Interviewer: What surface does this nanobody cover on its target, a DUF5615 domain-containing protein from Alphaproteobacteria?

Designer: A helix bearing both hydrophobic and charged side chains, and a neighbouring strand near the C-terminus. Every structure and outcome here is computed, and none is measured.

Interviewer: Here is the target sequence: MRFLLDENVAKSVCDMLIENGHEAEFVRDLLPAGSADQLVAALAEAQRSILVSHDKDFRSIAPRIPDGQRAKFRSLSMLRLMCPEFAAAGRVKHCLPFIELEFAESAKRHDTRMIVEVKKAMISIYL

And the starting nanobody: DVQLVESGGGLVQPGGSLRLSCAASGRTISDHAMGWFRQAPGKAREFVVAISYSGITFDAVSLEGRFTISRDNAKNTVYLQINSLRPEDTAVYYCASYYRPPLSGGGSYDVLDYWGQGTLVTVSS

Predicted starting complex, target first:
């Protein structure tokens, strides 16, 4: 899997993903600081990258986009970290086998996107 | 509730093969994701291989494809085929499952809900 990490994601998450055989890059290494969320989302979708963020409001991007623009992001996969930053690398590593299975299952759905929230003790999957 | 019972562990020589079984009871596993994990003495439990409810498989890259998972939903059983056994494969092997409920606009599930008690595999010459 390929991951694109938002600025609030700990470097330990990036390092853990690379150590586990995945590709990971920070948004700040590809786009100027303060780039619009829509541009970040477009980059992630164009790369087939999973966008990783702690941002609570990132989930609201898709529902607030007008219907004509929602098709634009039907392939955008997101991994939302709803756990403390200091614990995020360990939490994602623990969930990573199931995140990978869910990503593979999402390829069979018509929109082909994965939306997963990693919480302290569970994960949530959205269709 | 589902109960998971692993079997087929034992003493094997390096280069040998072994097939572990995980028999499930209490609930059918046809809509469960299943996985194998292992724990060597003094080490953290590590992921080995998993299979989705639709048959998609994922294995740990460091194991170089020596571990193959399969499922037989008619027998309510999951298998682990271990080939080219090495001394470092010595561990207690655990079967695990999680139930993925039907999603109707959103849902959540825990990572792994059910575990077996494990079966010991010892690789020595």
């Amino acid at each position: 899997m390929r991951f694109l990490l938002d600025e609030n994601v700990a470097k330990s998450v990036c390092d853990m993903l690379i150590e586990n055989g995945h590709e990971a890059e920070f948004v700040r290494d590809l786009l100027p600081a303060g780039s619009a969320d829509q541009l970040v989302a477009a980059l992630a979708e164009a790369q087939r990258s999973i966008l990783v963020s702690h941002d609570k409001d990132f989930r609201s991007i898709a529902p607030r986009i007008p219907d004509g623009q929602r098709a634009k992001f039907r392939s955008l996969s997101m991994l939302r970290l709803m756990c403390p930053e200091f614990a995020a690398a360990g939490r994602v590593k623990h969930c990573l086998p199931f995140i990978e299975l869910e990503f593979a299952e999402s390829a069979k759905r018509h929109d082909t996107r994965m939306i997963v929230e990693v919480k302290k003790a569970m994960i949530s999957i959205y269709l | 509730d589902v109960q998971l019972v692993e079997s087929g562990g034992g003493l094997v020589q390096p280069g040998g093969s072994l097939r572990l079984s995980c028999a499930a009871s209490g609930r059918t596993i046809s809509d469960h994701a299943m996985g194998w994990f292992r724990q060597a003495p003094g080490k953290a439990r590590e992921f080995v291989v998993a299979i989705s409810y639709s048959g998609i498989t994922f294995d740990a890259v460091s194991l170089e494809g020596r571990f193959t998972i399969s499922r037989d939903n008619a027998k309510n059983t999951v298998y682990l085929q271990i080939n080219s056994l090495r001394p470092e494969d010595t561990a207690v092997y655990y079967c695990a499952s999680y139930y993925r409920p039907p999603l109707s606009g959103g849902g959540s599930y825990d990572v792994l809900d059910y575990w077996g008690q494990g079966t010991l595999v010892t690789v020595s010459s």

Numbering runs sequentially along each chain, without an antibody scheme. Where does the binder begin?

Designer: Its CDR2 lies along the helix, around target E105 and K108. Its CDR3 reaches target F98 and E102, and the stretch from M122 to L127.

Interviewer: Does S54T+D113E make the predicted association less stable?

Designer: No, it is predicted to become more stable, so this variant becomes the current lead. In CDR2, T54 keeps serine's hydrogen bonds to target E105 and K108 and also rests against E105. In CDR3, D113 has no steady partner, whereas the longer E113 hydrogen-bonds to target H94. Binder R100 and V111 also gain contact with the strand. Either mutation could be responsible.

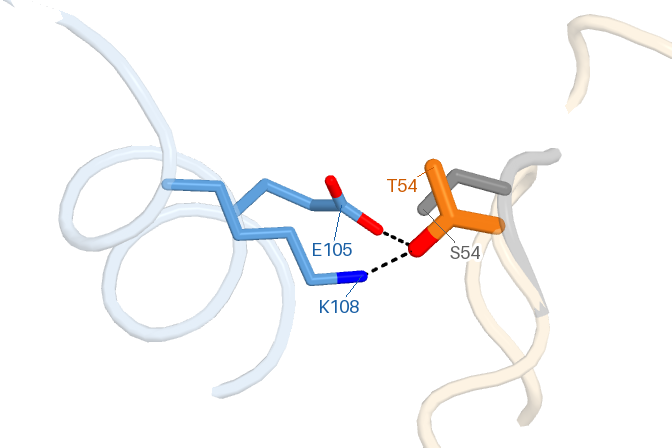
S54T beside target E105 and K108, with the old side chain gray, the new one orange and target residues blue. Dashes in these pictures mark polar contacts in a single prediction; a bond that most other predictions lack is treated as absent in the text.

Interviewer: Is S52Y+I56W expected to be a weaker or stronger partner?

Designer: Much weaker, the model suggests, and it cannot place the binder reliably. In the current lead, S52 touches target L101 and hydrogen-bonds to E105, while I56 lies across A104, E105 and K108. CDR2 probably sits too close to the helix to accommodate both large rings.

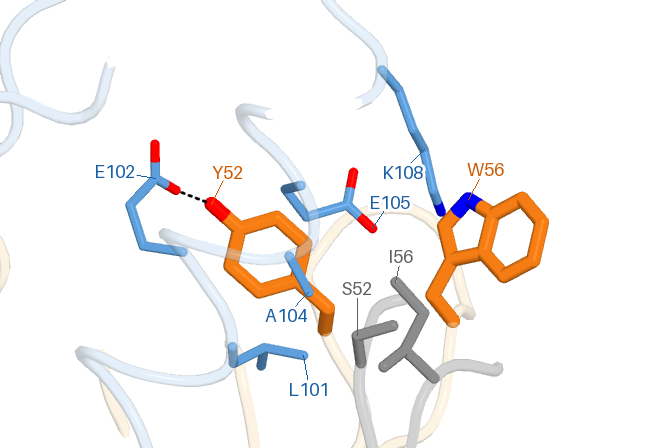
S52Y+I56W with target L101, E102, A104, E105 and K108.

Interviewer: Where does Y53A+Y109L+V111L stand in predicted binding?

Designer: Far behind the current lead, again without a trustworthy pose. Y53 in CDR2 normally leans on target E105. In CDR3, Y109 and V111 form backbone hydrogen bonds with target I125 and I123, as paired strands do, and their side chains cover nearby hydrophobic residues. Both loops change together, so I can't single out a cause.

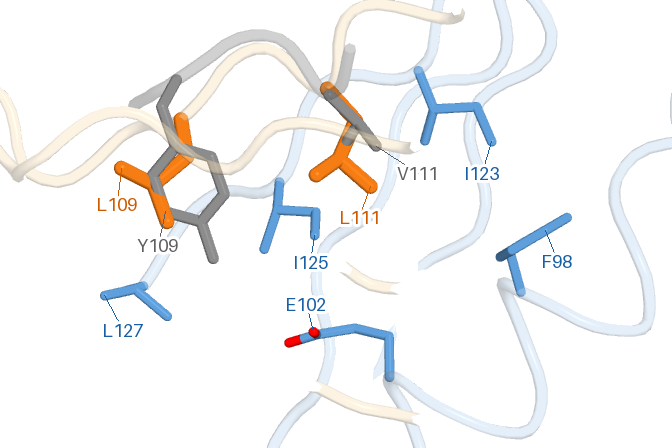
V111L and Y109L with target F98, E102, I123, I125 and L127.

Interviewer: Any predicted binding penalty from V111M alone?

Designer: Yes, the model gives it a penalty. Methionine keeps the backbone bond to target I123 and the contact with I125, but loses valine's packing against F98 and I123. Binder A33 and F37 now meet F98, apparently without making up the difference. In this setting, compact valine seems to fit better between helix and strand.

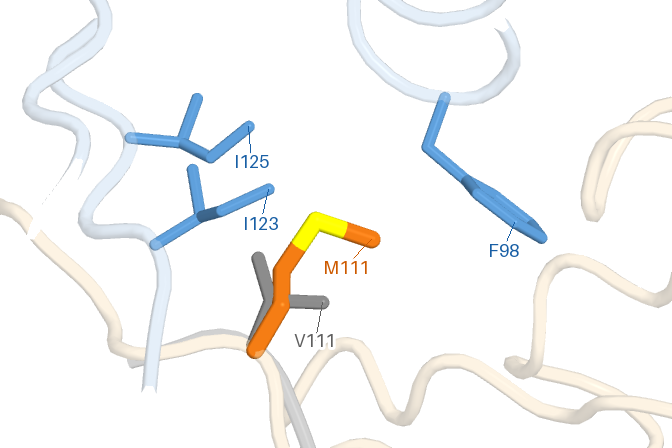
V111M with target F98, I123 and I125.

Interviewer: Is F58V predicted to bind more strongly?

Designer: Yes, it is, and we carry it forward. This CDR2 position still touches target E100 and L101 but gives up A104. Lost contact doesn't explain a gain, though a smaller side chain may let the loop settle more comfortably against the helix.

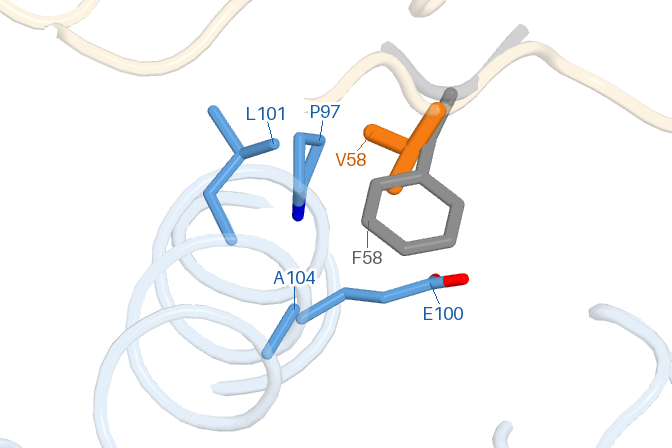
F58V with target P97, E100, L101 and A104.

Interviewer: Does V58F+D110L make the modelled complex less stable?

Designer: Yes, predicted stability falls. The restored phenylalanine adds contact with target P97. In CDR3, L110 stays against target M122 but cannot make aspartate's salt bridge to K119 or its hydrogen bond to S124. Those losses might matter, but this variant also undoes a favorable mutation, which could be explanation enough.

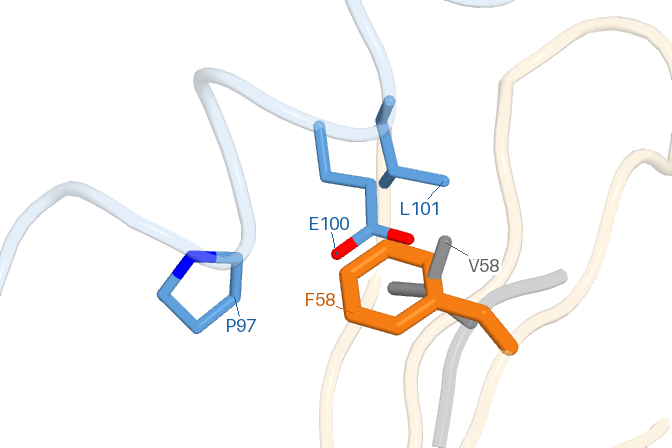
V58F with target P97, E100 and L101.

Interviewer: Does the model make Y109F a weaker or stronger partner?

Designer: Apparently neither, in the prediction, so Y109 stays. Phenylalanine preserves the backbone bond to target I125 and lies against I125 and L127. The tyrosine hydroxyl seems dispensable at this stage, as you might expect where the bond comes from the main chain.

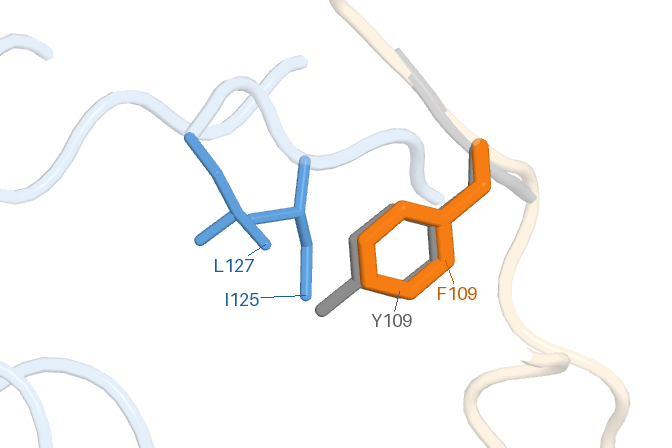
Y109F with target I125 and L127.

Interviewer: Where do the predictions place S52Y+I56R+S108W?

Designer: Far behind the current lead. Y52 trades serine's hydrogen bond to target E105 for one to E102. R56 keeps only A104 from isoleucine's packing and brings positive charge near target K108. Binder Y53 also loses E105, and T54 loses its bond to K108. In CDR3, W108 spreads beyond target Y126 to I115, E117, S124 and I125. I suspect the disturbed CDR2 outweighs that added surface, although no mutation is isolated.

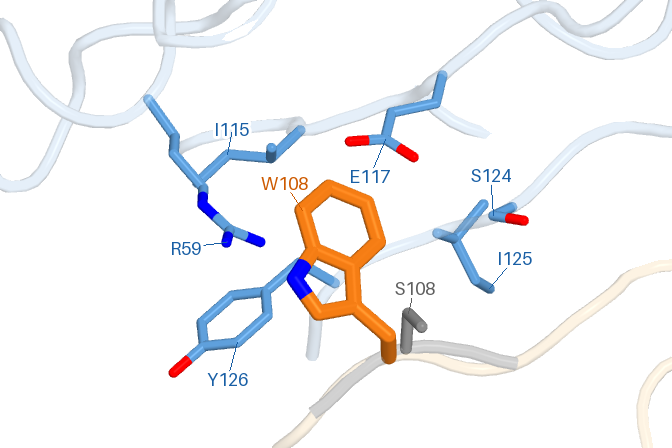
S108W with target R59, I115, E117, S124, I125 and Y126.

Interviewer: Is there a computed penalty for L103R?

Designer: None predicted, and no bonus either, so it isn't kept. This CDR3 leucine touches target L127, while arginine finds no lasting partner. That hydrophobic contact at the chain's end appears to contribute little.

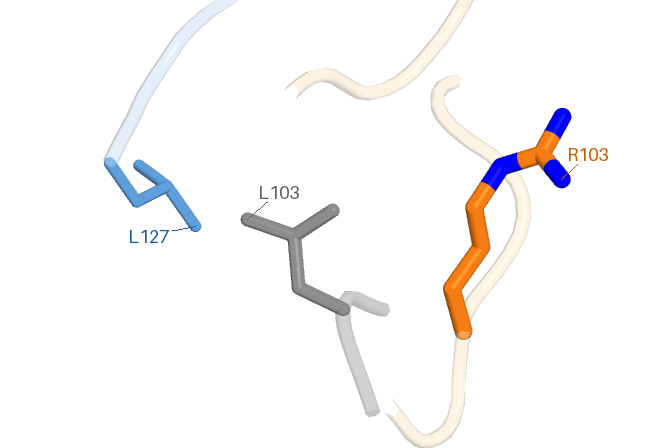
L103R with target L127.

Interviewer: Is S108T+D110M expected to bind more strongly?

Designer: No, predicted binding is comparable, and the current lead stands. Binder S108 rests on target Y126, whereas T108 only grazes S124, I125 and Y126. M110 retains M122 but drops the salt bridge to K119 and the hydrogen bond to S124. Unless the mutations offset each other, those polar contacts are optional, which points toward V58F in the earlier V58F+D110L result.

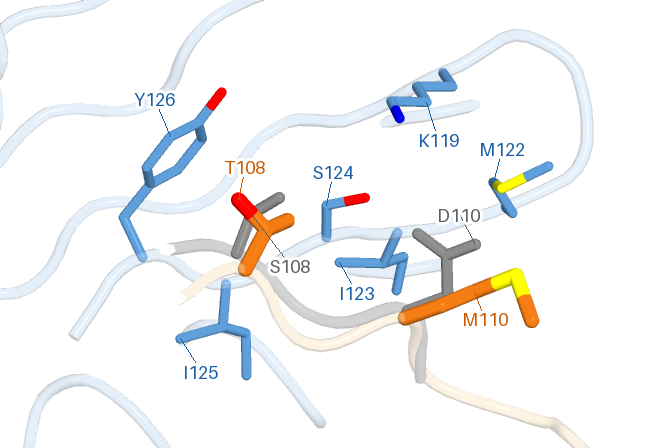
D110M+S108T with target K119, M122, I123, S124, I125 and Y126.

Interviewer: Does G106R destabilize the predicted association?

Designer: No, the computed association becomes more stable, and this is now the current lead. The CDR3 glycine has no regular contact, while arginine lies against target R70. That brings like charges together, so the contacts explain the gain poorly. Arginines can stack despite their charge, and replacing glycine may stiffen the loop, but both are conjectures.

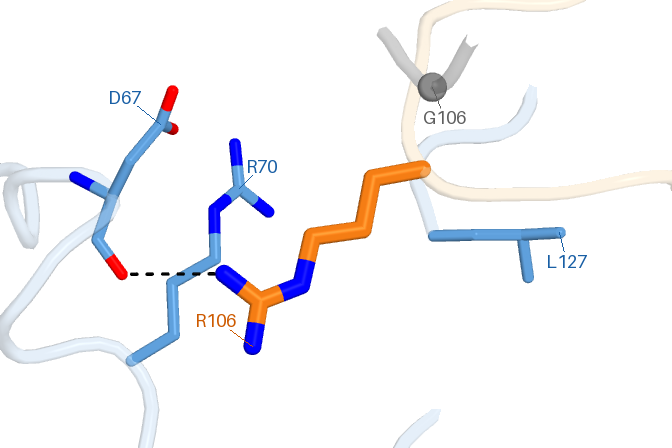
G106R with target D67, R70 and L127.

Interviewer: Is M34V+P101R+V111M a weaker or stronger partner in the model?

Designer: Stronger, by prediction, and all three mutations go forward. V34 in CDR1 and R101 in CDR3 brush target F98 and M122 respectively, where their predecessors have no steady contact. M111 keeps the backbone bond to I123 and packing with I123 and I125, while exchanging F98 for E102. Binder F37 and A50 take up F98, and Y53 hydrogen-bonds to target R109. Meanwhile, binder R100 loses its E102 salt bridge and its I125 contact, and L103 leaves L127.

V111M alone was unfavorable in an earlier background, so its effect may depend on its surroundings, or its companions may outweigh it.

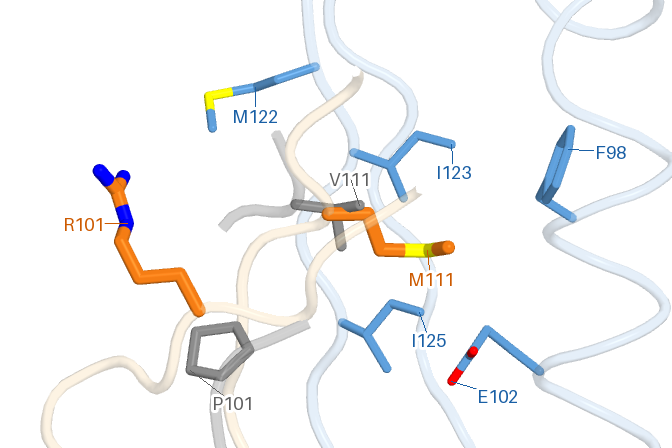
V111M and P101R with target F98, E102, M122, I123 and I125.

Interviewer: Where does I56M stand in computed binding?

Designer: Level with the current lead in the prediction, so isoleucine remains. Methionine still covers target A104, E105 and K108 but misses L101, while framework F37 picks up target H94. Another medium-sized hydrophobic side chain seems to serve about equally well.

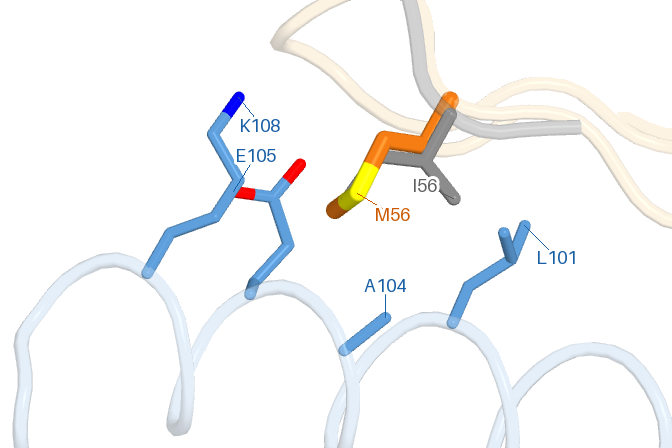
I56M with target L101, A104, E105 and K108.

Interviewer: Does V34A carry a predicted binding cost?

Designer: Yes, a cost is predicted. Both side chains only skim target F98, so the contacts don't account for it. This position usually points into a nanobody's core, and alanine may give less support to the neighbouring residues that face the target.

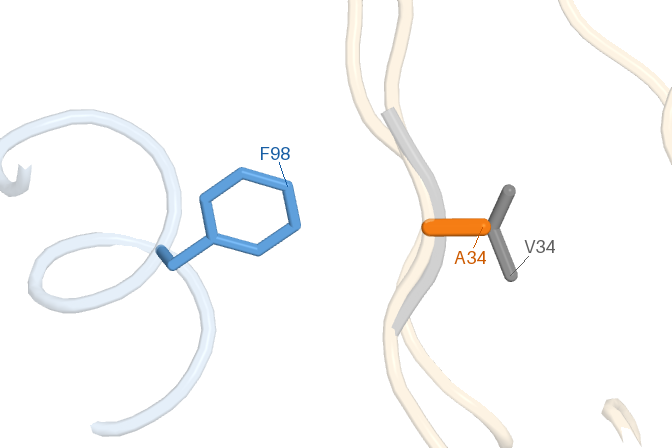
V34A with target F98.

Interviewer: Is A50M+S108M predicted to bind more tightly?

Designer: No, it is predicted to bind far more weakly. In CDR2, A50 touches target F98, and methionine extends to P97 and L101 as well. But binder A33 and F37 lose F98, and Y53 loses its bond to R109, even as the R100 salt bridge to target E102 returns and Y109 touches L127. M108 simply keeps serine's contact with Y126. Crowding at position 50 is my inference, though the pair is never separated.

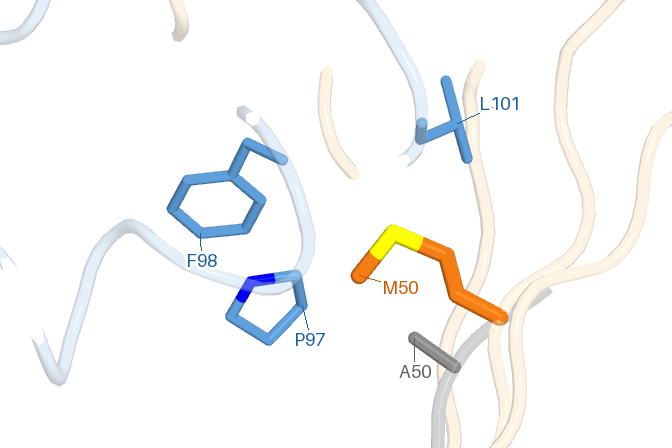
A50M with target P97, F98 and L101.

Interviewer: Does I51F+G107V make the computed association less stable?

Designer: Yes, predicted stability drops sharply. Position 51 in CDR2 hardly reaches target L101 with either side chain. In CDR3, G107 skims target I125 and L127, while V107 forms a backbone hydrogen bond with L127. Binder R100 regains E102, Y109 meets L127 and M111 meets F98. However, A50 loses F98, Y53 loses R109 and I56 loses L101. The bulkier F51 may distort CDR2, or valine may constrain CDR3 awkwardly.

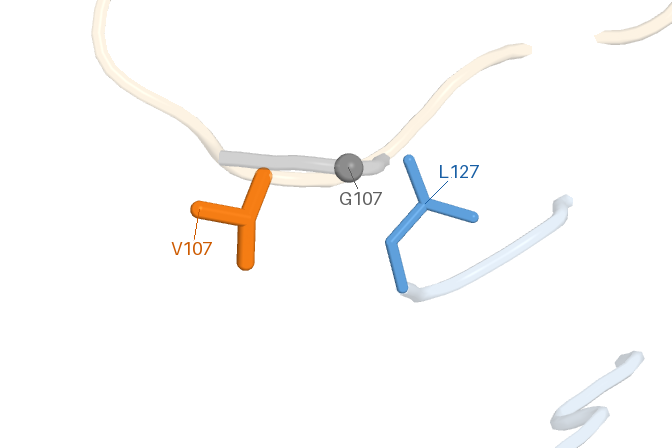
G107V with target L127.

Interviewer: Which design comes out best overall?

Designer: The one carrying M34V+S54T+F58V+P101R+G106R+V111M+D113E. It is predicted to bind far better than the start, and its interface is modelled with confidence.

Its sequence is: DVQLVESGGGLVQPGGSLRLSCAASGRTISDHAVGWFRQAPGKAREFVVAISYTGITVDAVSLEGRFTISRDNAKNTVYLQINSLRPEDTAVYYCASYYRRPLSGRGSYDMLEYWGQGTLVTVSS

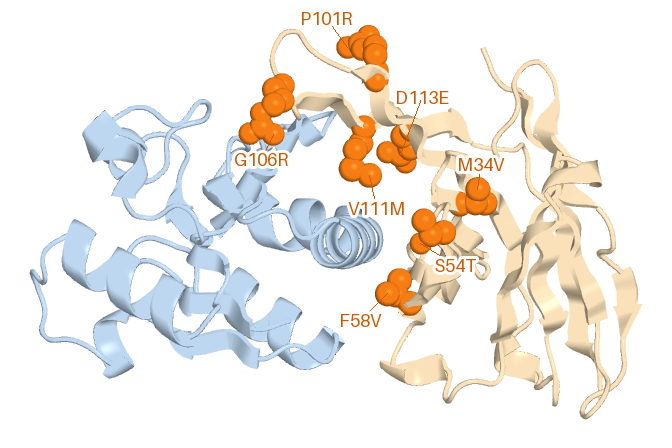
The whole final complex, with the target pale blue, the binder pale orange and side chains that differ from the start as orange spheres.

Interviewer: So what does this target want from a binder?

Designer: The predictions favor a close fit to the helix, combined with backbone pairing along the strand. Target F98 is surrounded by binder A33, F37, A50 and Y98, while F47 covers P97. Target E105 and K108 suit small hydroxyl-bearing side chains at binder positions 52 and 54, with Y53 reaching R109. Position 56 takes isoleucine or methionine, and 58 prefers valine to phenylalanine. At the helix's other end, binder E113 and W115 meet H94.

Along the strand, binder positions 109 and 111 pair with target I125 and I123. An aromatic ring suits 109, and 111 takes valine or methionine depending on context. Arginine is favored at 106 and valine over alanine at 34, for uncertain reasons, while 103 and 110 appear tolerant.

Above all, the predictions discourage large side chains at binder positions 50, 51 and 52, or tryptophan or arginine at 56, though these appear only in combined mutations. Extra contacts alone are a poor guide, since several variants gain them while loosening CDR2's hold on the helix, and are predicted to bind far more weakly.